Tuning a minibinder against MraZ

The target is the bacterial transcriptional regulator MraZ: MPGTETNEVIYYNSLFHHGVDEKRRVQIPAKWRPSQPDVEFTLILWPNGAQPDACLMVLPPAEMAALAEKIRQMSFADPKASALRRLLGSKSASCSLDKGGRICIPESMAKAVGIDKEAVMVGLVDRFEIWNPERYETVSAVDAALLPEAFKLI

The starting design is a minibinder of 66 residues: SKDKRFLRGIKADIDRNVSRLQKSDDSDKIERWEAQAQGDIAKGLKYARKRLGPEMSWEDILAYVQ

The site on MraZ combines a helical stretch, from E137 to E149, with a loop at N48, G49 and A50. The binder's first helix sets V18 and Q22 against target L146 and its neighbours. Its second helix runs from the loop to target E137, and its third lays W58 on target A141. All structures and outcomes here are computed, and none comes from an assay. Each mutant is made from the running best, initially the starting design.

1. Could Q38W and R49K cost the binder some of its grip on the target? Yes, the predicted grip loosens sharply. On the binder's second helix, Q38 hydrogen-bonds to target N48 and rests against V142, while binder R49 forms a salt bridge with target E137. The mutant cannot be placed reliably on MraZ. Losing either polar link might be responsible, and neither mutation is kept.

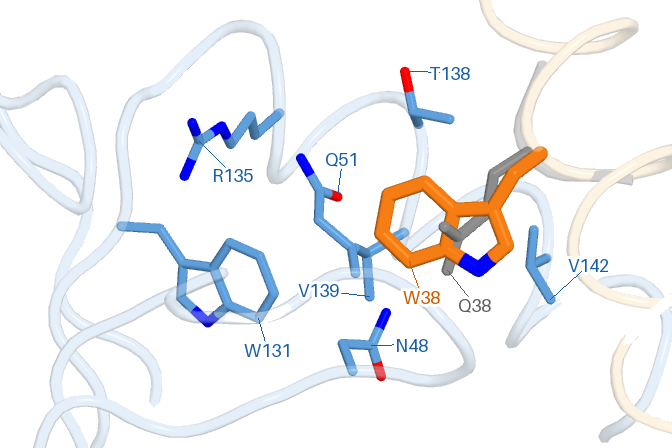
Binder mutation Q38W, with the old side chain in gray and the new in orange, is shown among blue target residues including N48, V139 and V142. Here and below, any dashes link polar atoms that lie close in one sampled model; some don't hold up in repeat predictions, and the text doesn't count them.

2. Is the interaction with the target likely to be reinforced by E34L? Yes, it is predicted to strengthen. Both side chains lie against target G49 from the second helix, and binder A37 now meets target V142. Leucine may suit the bare glycine surface because it avoids the cost of partly burying a charge. E34L is carried forward.

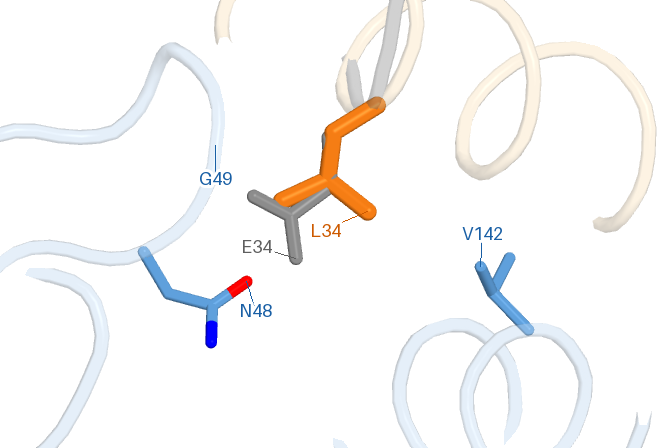
Binder mutation E34L is shown with target N48, G49 and V142.

3. Do E31N and I41V compromise binding relative to the running best? No, they bring a large predicted improvement. On the binder's second helix, position 31 only grazes target G49 and A50 either way, and valine keeps isoleucine's contacts with target T138 and A141. Binder Q38 additionally reaches target V139. Shedding a charge or trimming a side chain may let the helix settle better, though their shares cannot be separated. Both mutations stay.

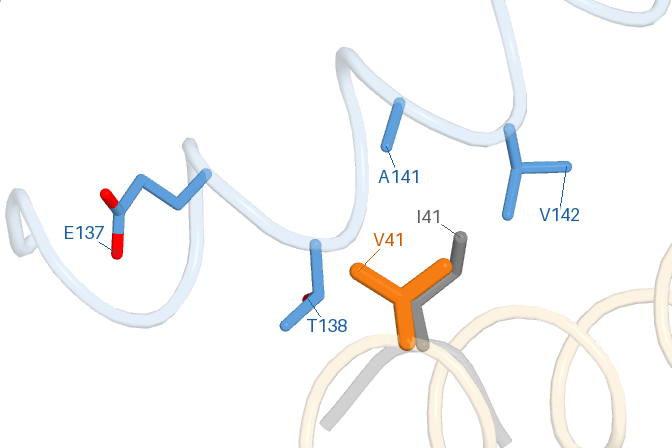
Binder mutation I41V is shown with target E137, T138, A141 and V142.

4. How do V18S and A35M affect the binder's recognition of the target? Predicted recognition suffers badly. On the first helix, V18 nestles against target A145 and L146, a nonpolar patch that the small, polar serine only skims. On the second, methionine touches target A50 as alanine does, but binder L34 leaves target G49. Lost packing, added bulk or both could be to blame, and the pair is dropped.

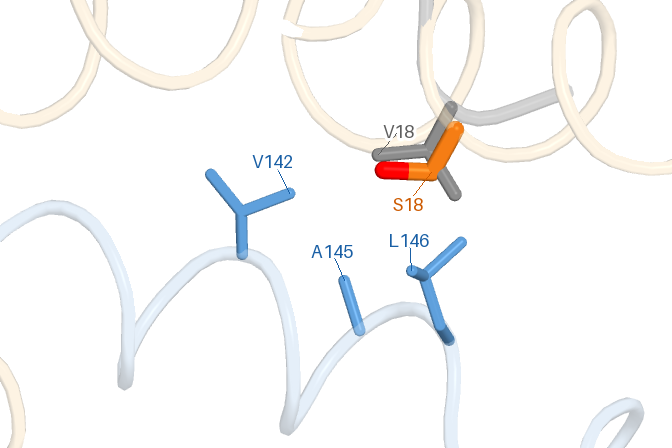
Binder mutation V18S is shown with target V142, A145 and L146.

5. What happens to binding in the mutant with L21Y and W58V? It is predicted to fall steeply. Tyrosine on the first helix presses against target L146, which leucine hardly reaches, and valine on the third still meets target A141. These contacts do not explain the fall, although valine offers much less surface than tryptophan. The running best stands.

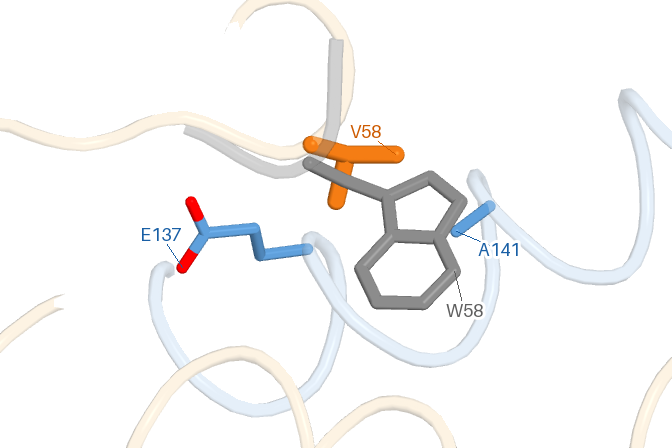
Binder mutation W58V is shown with target E137 and A141.

6. Could A37I cost the binder some of its grip? Yes, the modelled grip becomes far looser. Binder A37, on the second helix, sits against target V142, and with isoleucine there no dependable bound arrangement emerges. A gap that fits a methyl group probably cannot take a larger, branched side chain. Alanine stays.

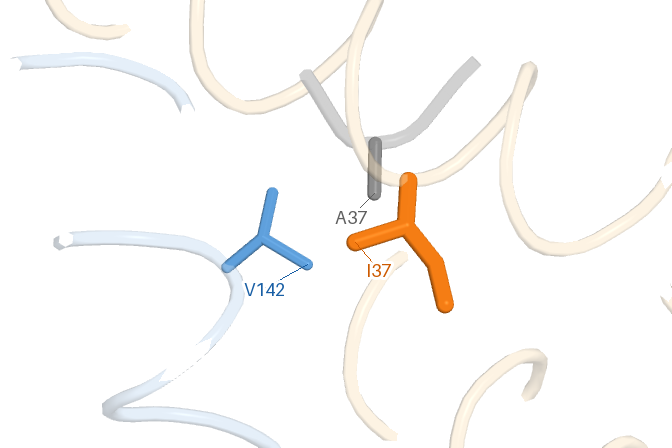
Binder mutation A37I is shown with target V142.

7. Is the interaction likely to be reinforced by K4R and Q22N? No, it is predicted to stay much as it is. Both lie on the binder's first helix, where position 4 makes no lasting target contact with either side chain. Asparagine at 22 keeps glutamine's contact with target E149 but loses L146, which suggests that this particular contact is dispensable. Neither mutation is adopted.

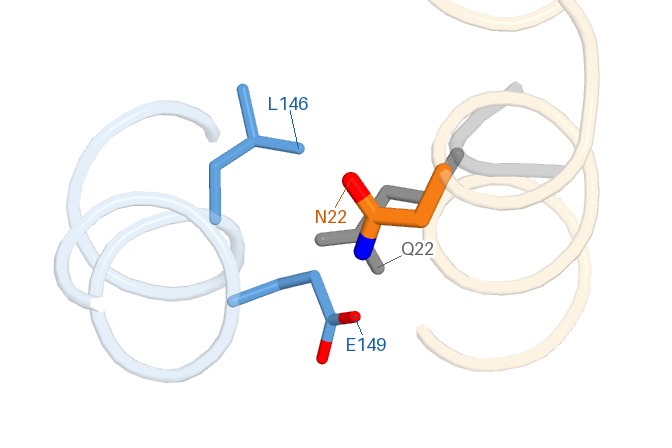
Binder mutation Q22N is shown with target L146 and E149.

8. Does R49H compromise binding relative to the running best? Yes, computed binding weakens. The salt bridge from binder R49 to target E137 disappears, presumably because histidine is shorter and mostly uncharged. A new backbone hydrogen bond between binder W58 and target E137 apparently fails to compensate, and arginine is retained.

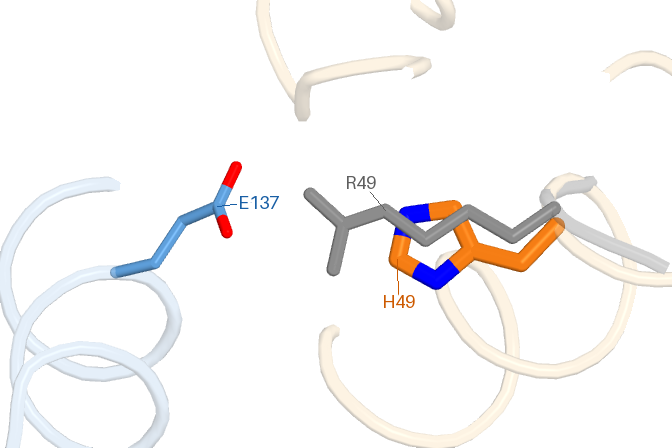
Binder mutation R49H is shown with target E137.

9. What do Q22L and Q38T do to recognition of the target? It is predicted to suffer greatly. Binder Q22 ordinarily touches target L146 and E149, while binder Q38 links target N48 with T138, V139 and V142. The mutant has no trustworthy placement. Since position 22 has already tolerated a change, the likelier cause is a threonine too short to span loop and helix. Both mutations are discarded.

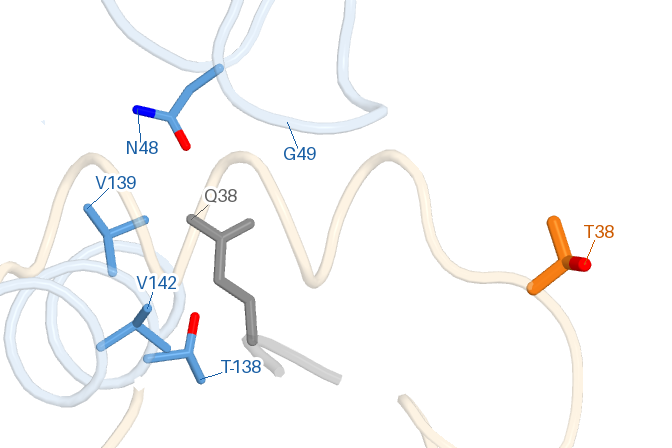
Binder mutation Q38T is shown with target N48, G49, T138, V139 and V142, the mutant being laid onto the earlier design's pose.

10. What happens to binding in the L45G mutant? It is expected to drop a long way. Binder L45, on the second helix, leans on target E137, and glycine has no side chain to do so. Binder W58 gains contact with E137, including a backbone hydrogen bond, but binder L34 and Q38 lose target G49 and V139 respectively. Leucine may therefore help seat the whole helix, and it stays.

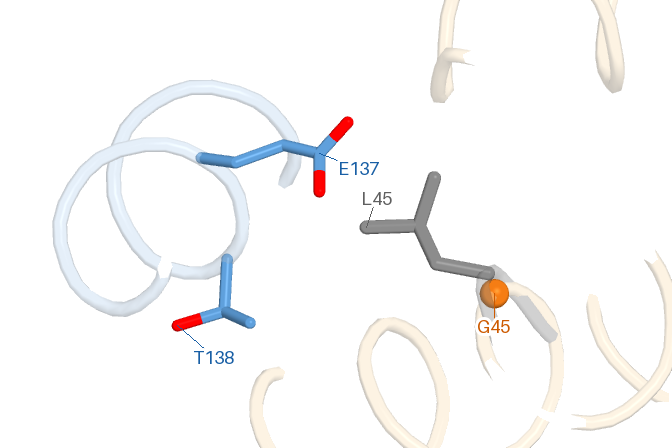
Binder mutation L45G is shown with target E137 and T138.

11. Could A35L and L45Y cost the binder some of its grip? Yes, the predicted loss is large. The new side chains keep the old partners, target A50 and E137, yet binder L34 parts from target G49. The same contact vanishes in the mutant containing A35M, hinting that bulk at 35 pushes the loop away, though tyrosine may contribute too. Neither is kept.

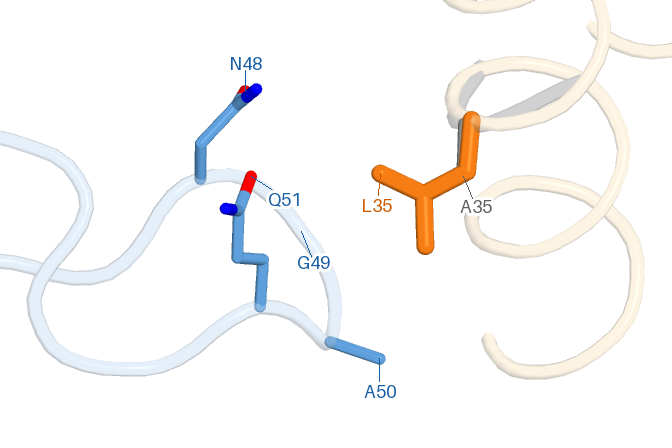
Binder mutation A35L is shown with target N48, G49, A50 and Q51.

12. Is the interaction likely to be reinforced by Q22I and A35G? Yes, the computed interaction is stronger. Isoleucine keeps glutamine's contacts with target L146 and E149, while glycine only brushes target G49 and A50, where alanine rests on A50. A more nonpolar partner for L146 could help, as could extra room for the loop. Both mutations enter the running best.

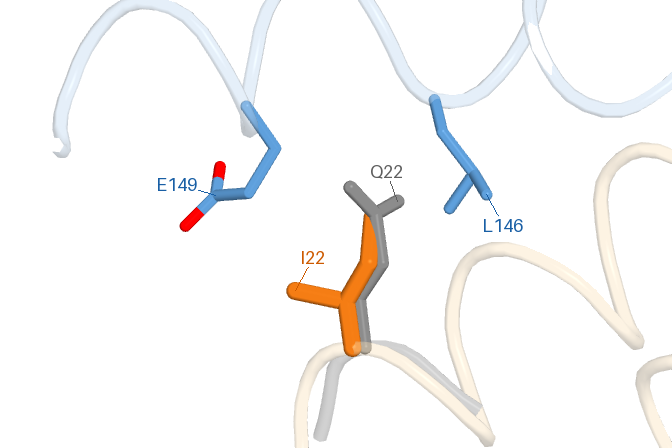
Binder mutation Q22I is shown with target L146 and E149.

13. Does G35M compromise binding relative to the running best? Yes, predicted binding is severely compromised. Methionine makes fuller contact with target A50 than glycine does, but binder L34 again loses target G49. This time position 35 changes alone, supporting the inference that a large side chain there holds the loop off the binder. Glycine remains.

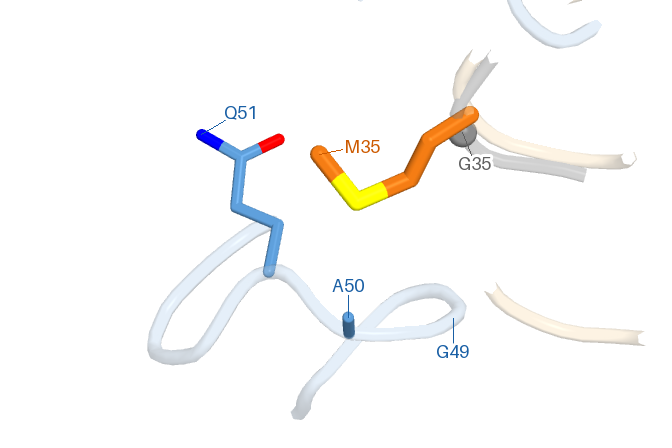
Binder mutation G35M is shown with target G49, A50 and Q51.

14. How is recognition of the target affected by Q38W and W58Y? Modelled recognition is far poorer. Tryptophan at 38 spreads over target N48, Q51, T138, V139 and V142 but lacks glutamine's hydrogen bond to N48. Tyrosine at 58 still meets target A141. Meanwhile binder N31 gains target A50, and binder L34 loses target G49. Broader contact seems a poor substitute for the hydrogen bond, although W58Y may share the blame. Both are set aside.

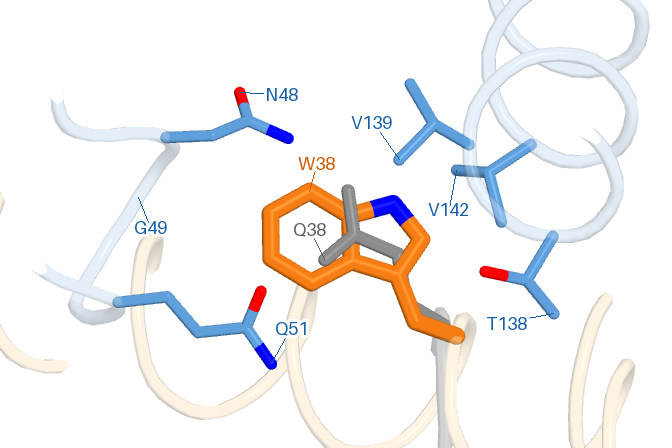
Binder mutation Q38W is shown with target N48, G49, Q51, T138, V139 and V142.

15. What happens to binding in the I22V mutant? It is predicted to stay about level. The shorter valine keeps target E149 and lets go of L146, as asparagine does, again suggesting that position 22 need not reach L146. The running best keeps isoleucine.

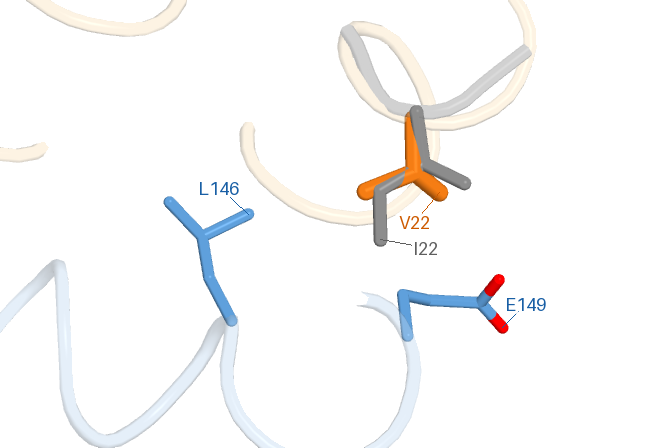
Binder mutation I22V is shown with target L146 and E149.

16. Could N31Q and V41M cost the binder some of its grip? Yes, the expected grip is much weaker. Where asparagine lies against target G49, glutamine hydrogen-bonds to its backbone, and methionine adds target V142 to valine's T138 and A141. However, binder Q38 loses target V139, and binder W58 loses target A141. One or both longer side chains may prop the surfaces apart, and neither is carried forward.

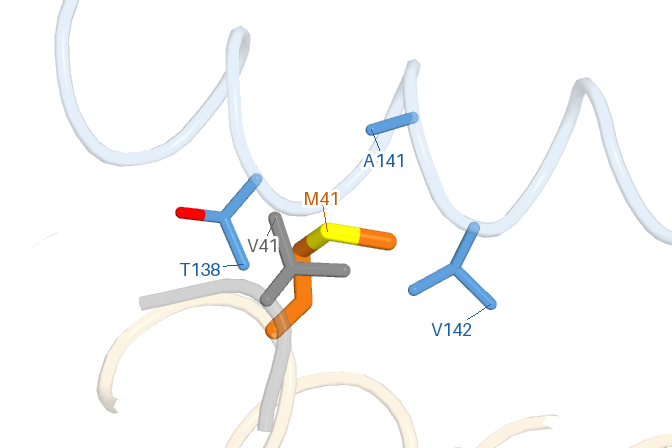
Binder mutation V41M is shown with target T138, A141 and V142.

The best design overall carries Q22I, E31N, E34L, A35G and I41V. Its interface is modelled with confidence, and it is predicted to bind far better than the start.

Its sequence is: SKDKRFLRGIKADIDRNVSRLIKSDDSDKINRWLGQAQGDVAKGLKYARKRLGPEMSWEDILAYVQ

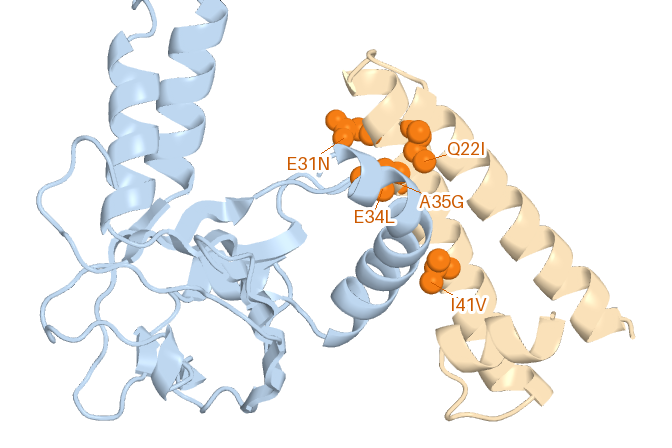
The whole final complex shows the target in pale blue and the binder in pale orange, with side chains that differ from the start as orange spheres.

What does MraZ want from a binder? The predictions favor a close-fitting second helix with polar links from binder Q38 to target N48 and from binder R49 to target E137. Around these, they favor nonpolar cover: binder V18 and L21 on target L146, binder L34 on target G49, binder L45 against target E137, and binder W58 on target A141. Binder position 22 is more forgiving, with isoleucine and valine faring alike.

Where the surfaces come close, the predictions favor compact binder residues: glycine at 35, alanine at 37, and asparagine at 31 together with valine at 41. They argue against bulk at 35 or 37, stripping the side chain from 45, and giving up either polar link. An added contact deserves caution whenever established ones disappear with it.